User: A tryptophan on a beta strand marks this site on the PKD domain of human polycystin-1.

Target: GLVLWASSKVVAPGQLVHFQILLAAGSAVTFRLQVGGANPEVLPGPRFSHSFPRVGDHVVSVRGKNHVSWAQAQVRIVVLEAVSGL

Starting minibinder: SIEDEFETAFEDFMDAVNDANNDDPEETERKGNRVIALLAAALSKRTALRYLRRILRALRRKIRRRPSRATRRLYRFVRRVRRQIAS

Here is the predicted structure of the unmutated complex.
């Protein structure tokens, strides 16, 4: 199994979110990241960061692959306008 | 909701790990891995750490009463997840 941890799941526009990929067993040869509908990209390692400029729901998906199998995990990040408090 | 999926998976796992008559540690491990994936997707850091403590306590009891390779493997993984989330 593959696990995707996000430092926060509800954020403001532009707020940086830190992600960690964890594997139950084995190792991945590559990790591929897809944010929403964007083109997938290869990650240099199991830790990465991303900021979301627009309000809305964004699905972050990671696929890890090795010689035997592959696995995928997703997390939904909700971006809300910052609330002005008095 | 993803939170409801977590709660259902958590209860299913806890029932399996606590069942003294359960003789399928690989299935229990699969349930545990699913719980951890849902925990990471659904919960805040504070809440996740509380559930991880409960899971680790249950796994430690299981290992003492009926050790298996699958249960020890899951225990090590959950400890690793807790360490990474807490950091």
């Amino acid at each position: 199994g593959l696990v995707l941890w996000a430092s926060s799941k509800v954020v403001a526009p532009g707020q940086l979110v830190h992600f960690q990929i964890l594997l139950a067993a084995g190792s991945a040869v590559t990790f591929r990241l897809q944010v929403g509908g964007a083109n997938p990209e290869v990650l240099p390692g199991p830790r990465f960061s991303h900021s979301f400029p627009r309000v809305g729901d964004h699905v972050v998906s990671v696929r890890g692959k090795n010689h035997v199998s592959w696995a995928q995990a997703q997390v939904r990040i909700v971006v809300l306008e910052a609330v002005s408090g008095l | 909701s993803i939170e409801d999926e977590f709660e259902t998976a958590f209860e299913d796992f806890m029932d399996a790990v606590n069942d003294a008559n359960n003789d399928d540690p690989e299935e229990t491990e699969r349930k545990g891995n699913r719980v951890i994936a849902l925990l990471a997707a659904a919960l805040s850091k504070r809440t996740a750490l509380r559930y991880l403590r409960r899971i680790l306590r249950a796994l430690r009891r299981k290992i003492r009463r009926r050790p298996s390779r699958a249960t020890r493997r899951l225990y090590r993984f959950v400890r690793r997840v807790r360490r990474q989330i807490a950091s």

How do they meet?

Expert: Every structure and binding effect here is computed, not measured. Target Trp5 lies against binder Lys45 and Ala48 in helix 3 and Ile85 in helix 4. Also in helix 4, Phe77, Val81 and Gln84 gather around target Leu22. The backbones of binder Ala40 and Leu43 hydrogen-bond to target Lys9.

User: Tell me if the binder mutation p.Ala41Val compromises binding.

Expert: Yes, severely, by prediction. Ala41 in helix 2 grazes target Lys9, Gln74 and Val75, and with valine no reliable complex emerges. Its branched side chain may fit poorly or strain the helix. The starting sequence remains the working design.

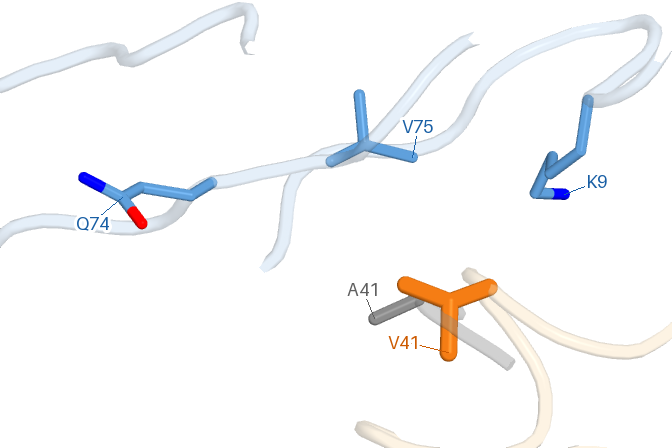
The p.Ala41Val mutation, with the old side chain gray, the new one orange, and target Lys9, Gln74 and Val75 blue. Dashes in these pictures mark polar contacts in a single prediction; some don't hold up in repeat predictions, and the text doesn't count them.

User: Is p.Ala41Glu/p.Arg82Tyr worth synthesizing for tighter binding?

Expert: No, the prediction is that it probably binds worse, so it is dropped. Glu41 only brushes the target, and position 82 in helix 4 makes no lasting contact either way. Binder Arg80 gains a hydrogen bond to target Ala24's backbone, while binder Gln84 loses its packing against target Gln20.

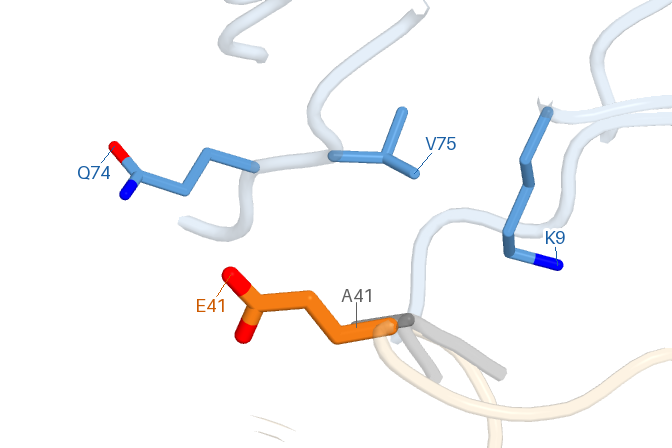
The p.Ala41Glu mutation beside target Lys9, Gln74 and Val75.

User: Does p.Ala37Ile/p.Gln84Glu/p.Ile85Met do anything to binding at all?

Expert: Yes, it greatly weakens predicted binding and is discarded. Beforehand, Ala37 in helix 2 skims target Leu2 and Val3, Gln84 hydrogen-bonds to target Gln20, and Ile85 rests on target Trp5. Afterwards there is no dependable binding arrangement. Added charge or altered shape could be responsible.

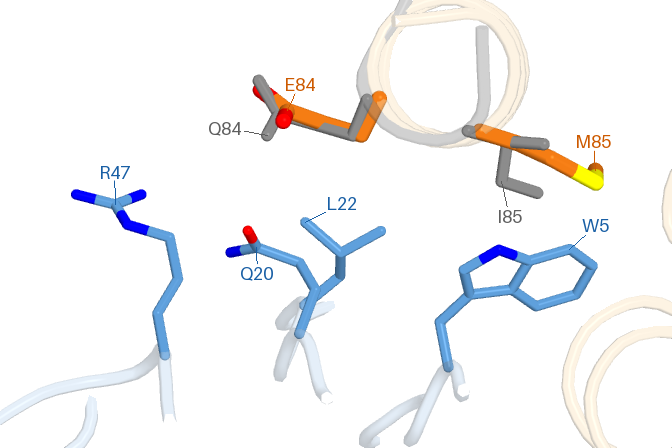
The p.Gln84Glu/p.Ile85Met mutations with target Trp5, Gln20 and Leu22.

User: What is your best estimate for p.Ala37Asn/p.Ala41Glu/p.Gln84Met: does it strengthen, weaken or preserve binding?

Expert: Strengthens, by this estimate, and it becomes the working design. Met84 keeps glutamine's packing against target Gln20 and Leu22, makes a backbone hydrogen bond with Gln20, and also reaches Trp5. Binder Arg80 now leans on Leu22, while Asn37 and Glu41 stay peripheral. Flexible, nonpolar methionine plausibly suits this hydrophobic patch, though its effect isn't isolated.

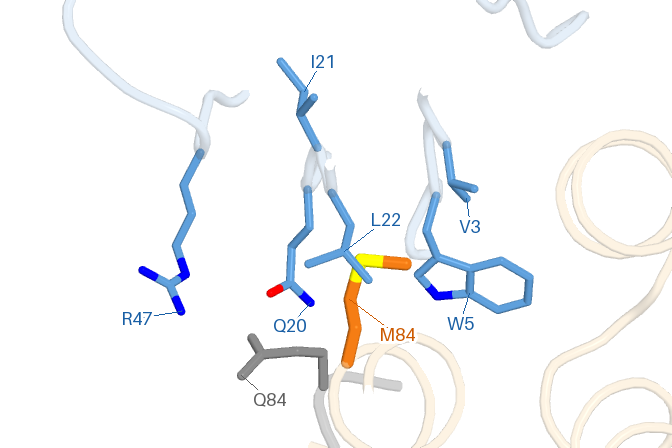
The p.Gln84Met mutation with target Trp5, Gln20 and Leu22.

User: Tell me if p.Leu43Gln/p.Arg80Tyr/p.Val81Ile compromises binding.

Expert: Yes, modelled binding is far worse, so the working design stands. Loop residue 43 keeps its backbone bond to target Lys9, and positions 80 and 81 still meet target Leu22, but Tyr80 lacks arginine's hydrogen bond to target Leu23's backbone. Binder Phe77 trades target Leu22 for Gly1. Binder Ala40 gains target Trp5, while Met84 loses both Trp5 and its bond to Gln20. The new shapes may displace helix 4.

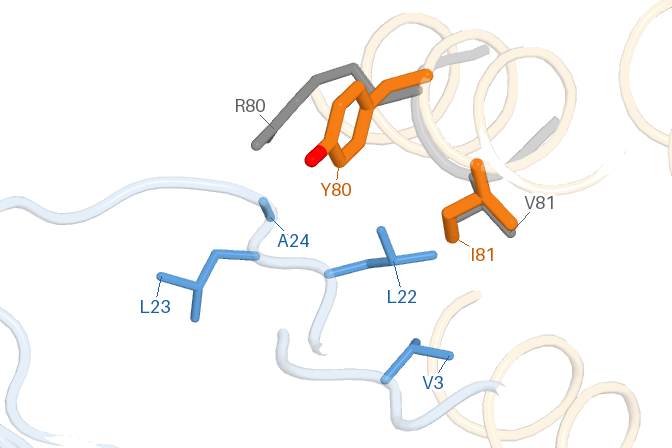
The p.Arg80Tyr/p.Val81Ile mutations with target Val3, Leu22, Leu23 and Ala24.

User: Is p.Ile36Leu worth making if I want tighter binding?

Expert: Likely yes, for a slight predicted gain, and it is carried forward. Either side chain in helix 2 only grazes target Val3, but binder Phe77 picks up target Gly1. Leucine's greater preference for helices may help.

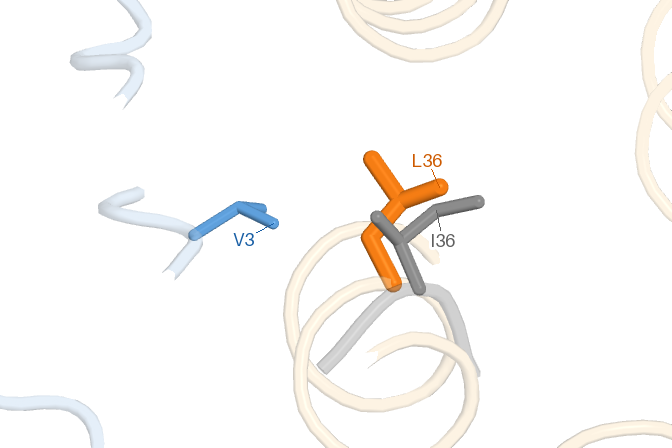
The p.Ile36Leu mutation near target Val3.

User: Does p.Asn33Asp/p.Met84Gln affect binding at all?

Expert: Yes, computed binding falls sharply, and neither mutation stays. Position 33 in helix 2 contacts target Gly1 either way. Gln84 hydrogen-bonds to target Gln20 but gives up Trp5, and binder Arg80 slips off target Leu22. This fits a preference for methionine, although aspartate's charge may also cost something.

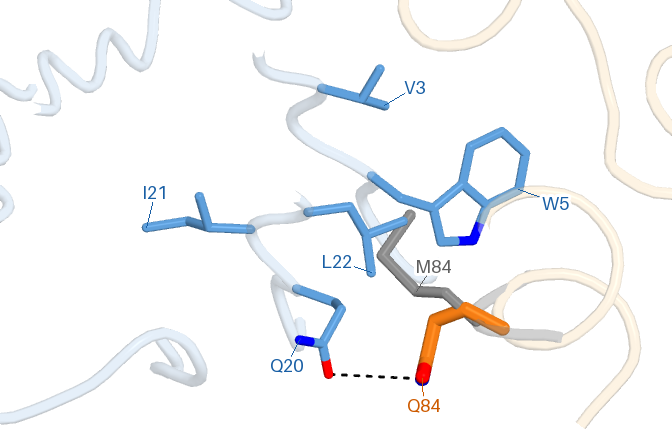
The p.Met84Gln mutation with target Trp5, Gln20 and Leu22.

User: Would you estimate that p.Ile2Val/p.Glu7Arg strengthens, weakens or preserves binding?

Expert: Strengthens it slightly, by prediction, and both join the working design. Neither helix 1 position has a stable target contact before or after. Binder Glu41 settles against target Gln74, but the contacts offer no direct explanation.

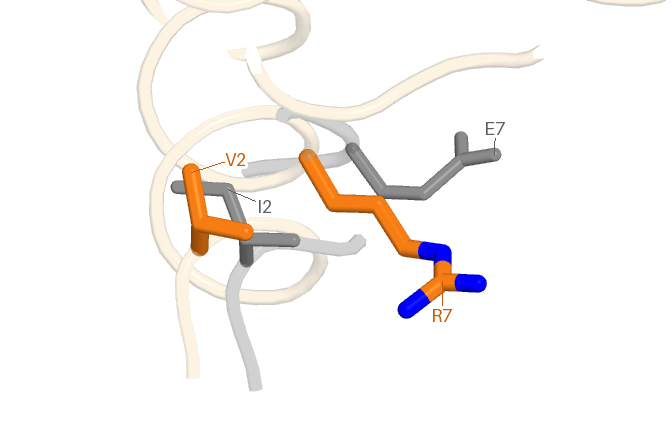
The p.Ile2Val/p.Glu7Arg mutations, with no target residue near enough to draw.

User: Tell me whether p.Asn37Lys/p.Lys62Arg compromises binding.

Expert: It doesn't; expected binding improves slightly, and both are kept. Asn37, which by now hydrogen-bonds to the backbones of target Leu2 and Gln72, gives way to a lysine lying against target Ala73. Its long carbon chain may repay the lost bonds. Position 62 in helix 3 has no persistent target contact, but could contribute indirectly.

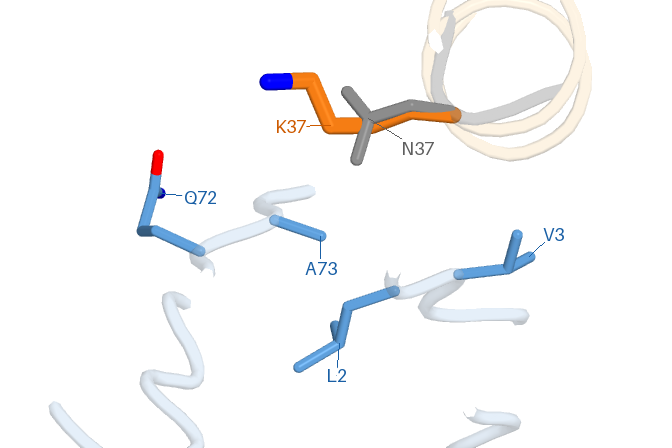
The p.Asn37Lys mutation with target Leu2, Val3, Gln72 and Ala73.

User: Is p.Lys37Ala/p.Arg80Glu worth synthesizing for higher affinity?

Expert: Probably not; predicted binding looks unchanged, and the working design stays. Ala37 loses target Ala73 and merely skims Leu2 and Val3. Glu80 hardly reaches target Leu22 and lacks arginine's bonds to the Leu23 and Ala24 backbones. Those contacts appear dispensable, perhaps because exposed hydrogen bonds compete with water.

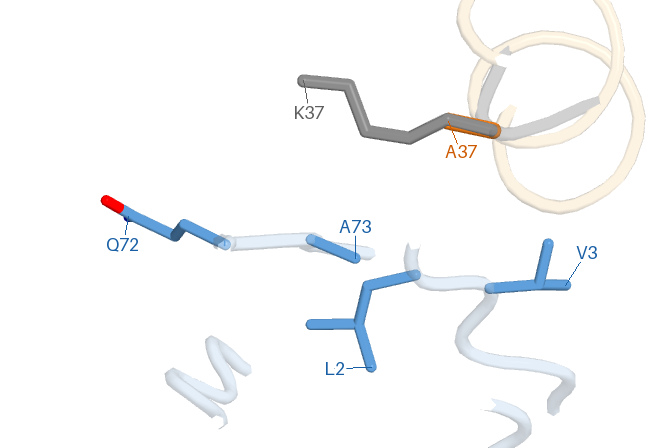
The p.Lys37Ala mutation with target Leu2, Val3, Gln72 and Ala73.

User: Does p.Asn33Phe/p.Glu41Gln do anything to binding?

Expert: Yes, it weakens modelled binding and is set aside. Position 33 moves from target Gly1 to Ala24, whose backbone loses its bond to binder Arg80. Gln41 sits more loosely against target Gln74. Either the ring's bulk or the loss of negative charge near target Lys9 could matter.

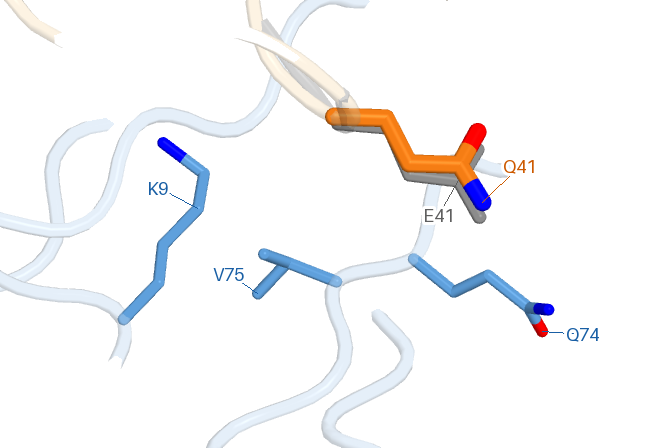
The p.Glu41Gln mutation beside target Lys9, Gln74 and Val75.

User: What is your estimate for p.Phe77Gln/p.Val81Ile: stronger, weaker or preserved binding?

Expert: Far weaker, by this prediction, so it isn't adopted. Phe77 spans target Val3, Leu22, Leu23 and Ala24, with binder Val81 also on Leu22, whereas the mutant finds no convincing placement. Losing an aromatic cover for that nonpolar surface is a plausible cause, but p.Val81Ile also features in an earlier large loss.

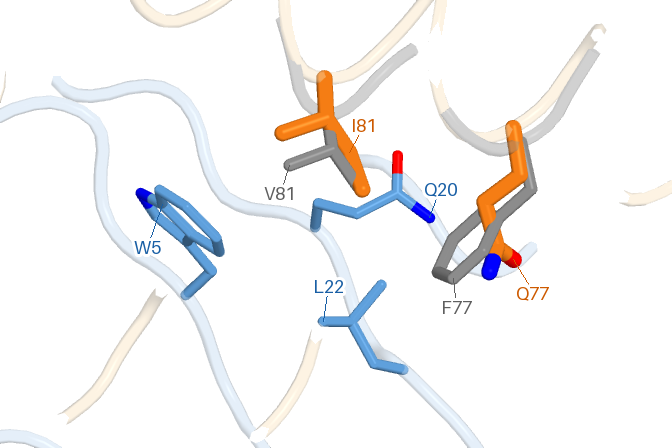
The p.Phe77Gln/p.Val81Ile mutations, with the old binder laid onto the new pose, near target Trp5, Gln20 and Leu22.

User: Tell me if p.Arg80Met/p.Ile85Asn compromises binding.

Expert: Yes, heavily, as computed, and both are rejected. Met80 retains target Leu22 but loses the backbone bonds. Asn85 scarcely meets target Trp5, and binder Lys45 loses that ring too. Since the Glu80 design tolerates losing those bonds, a polar residue replacing isoleucine against tryptophan is the likelier cause.

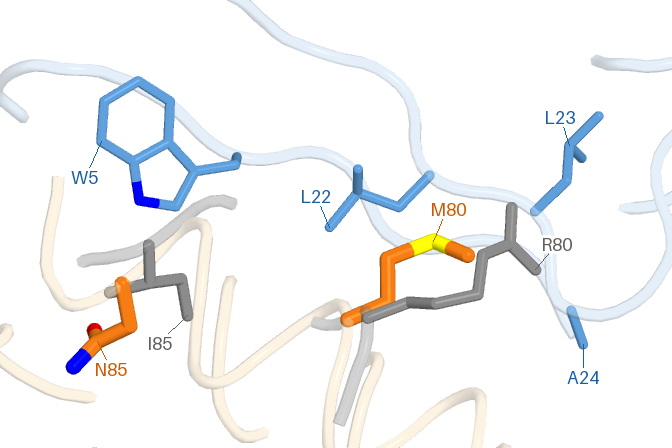
The p.Arg80Met/p.Ile85Asn mutations with target Trp5, Leu22, Leu23 and Ala24.

User: Is p.Ser44Tyr worth making for tighter binding?

Expert: Probably not; predicted binding is about the same, so serine stays. This loop residue brushes target Trp5, and tyrosine adds only glancing contact with target Lys9 and Val10. Binder Arg80 loses its bond to target Ala24. The ring apparently finds nowhere snug to sit.

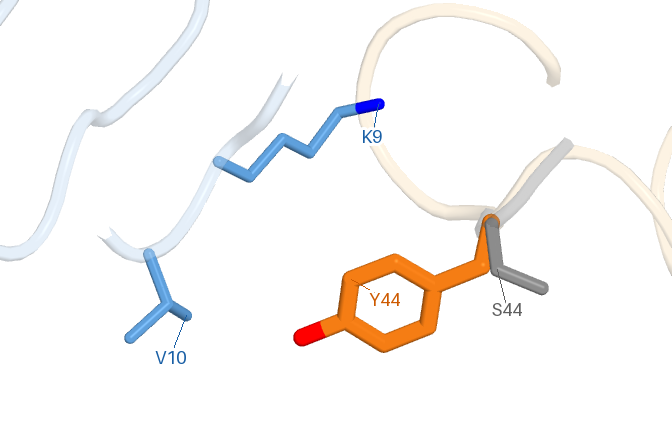
The p.Ser44Tyr mutation near target Lys9 and Val10.

User: Which design is best overall, and what does this target want?

Expert: The best carries p.Ile2Val/p.Glu7Arg/p.Ile36Leu/p.Ala37Lys/p.Ala41Glu/p.Lys62Arg/p.Gln84Met and is predicted to bind far better than the start, with a confidently modelled interface.

Its sequence: SVEDEFRTAFEDFMDAVNDANNDDPEETERKGNRVLKLLAEALSKRTALRYLRRILRALRRRIRRRPSRATRRLYRFVRRVRRMIAS

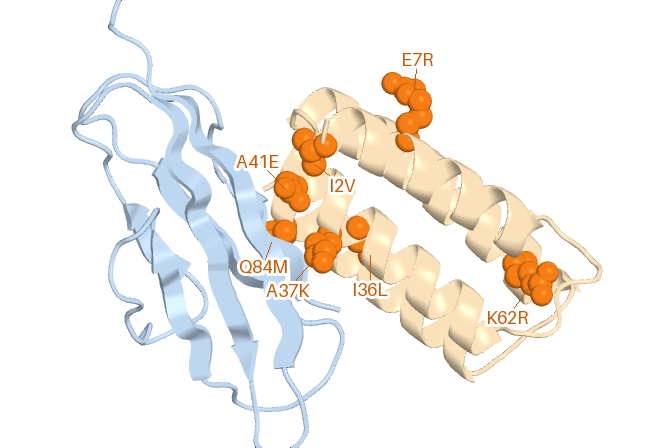
The final complex, with the target pale blue, the binder pale orange and side chains that differ from the start as orange spheres.

The predictions favor a nonpolar face on binder helix 4: aromatic Phe77 over target Val3 and Leu22 through Ala24, compact Val81 on Leu22, flexible Met84 bridging target Trp5, Gln20 and Leu22, and Ile85 joining binder Lys45 against Trp5. These preferences are inferred largely from combined mutations.

Elsewhere on the binder, the backbones of Ala40 and Leu43 hold target Lys9, and leucine is slightly favored over isoleucine at 36. Positions 37 and 80 tolerate at least one joint replacement, and tyrosine at 44 adds nothing evident. The predictions argue against valine at 41 and, less directly, against polar side chains at 77, 84 or 85 and isoleucine at 81.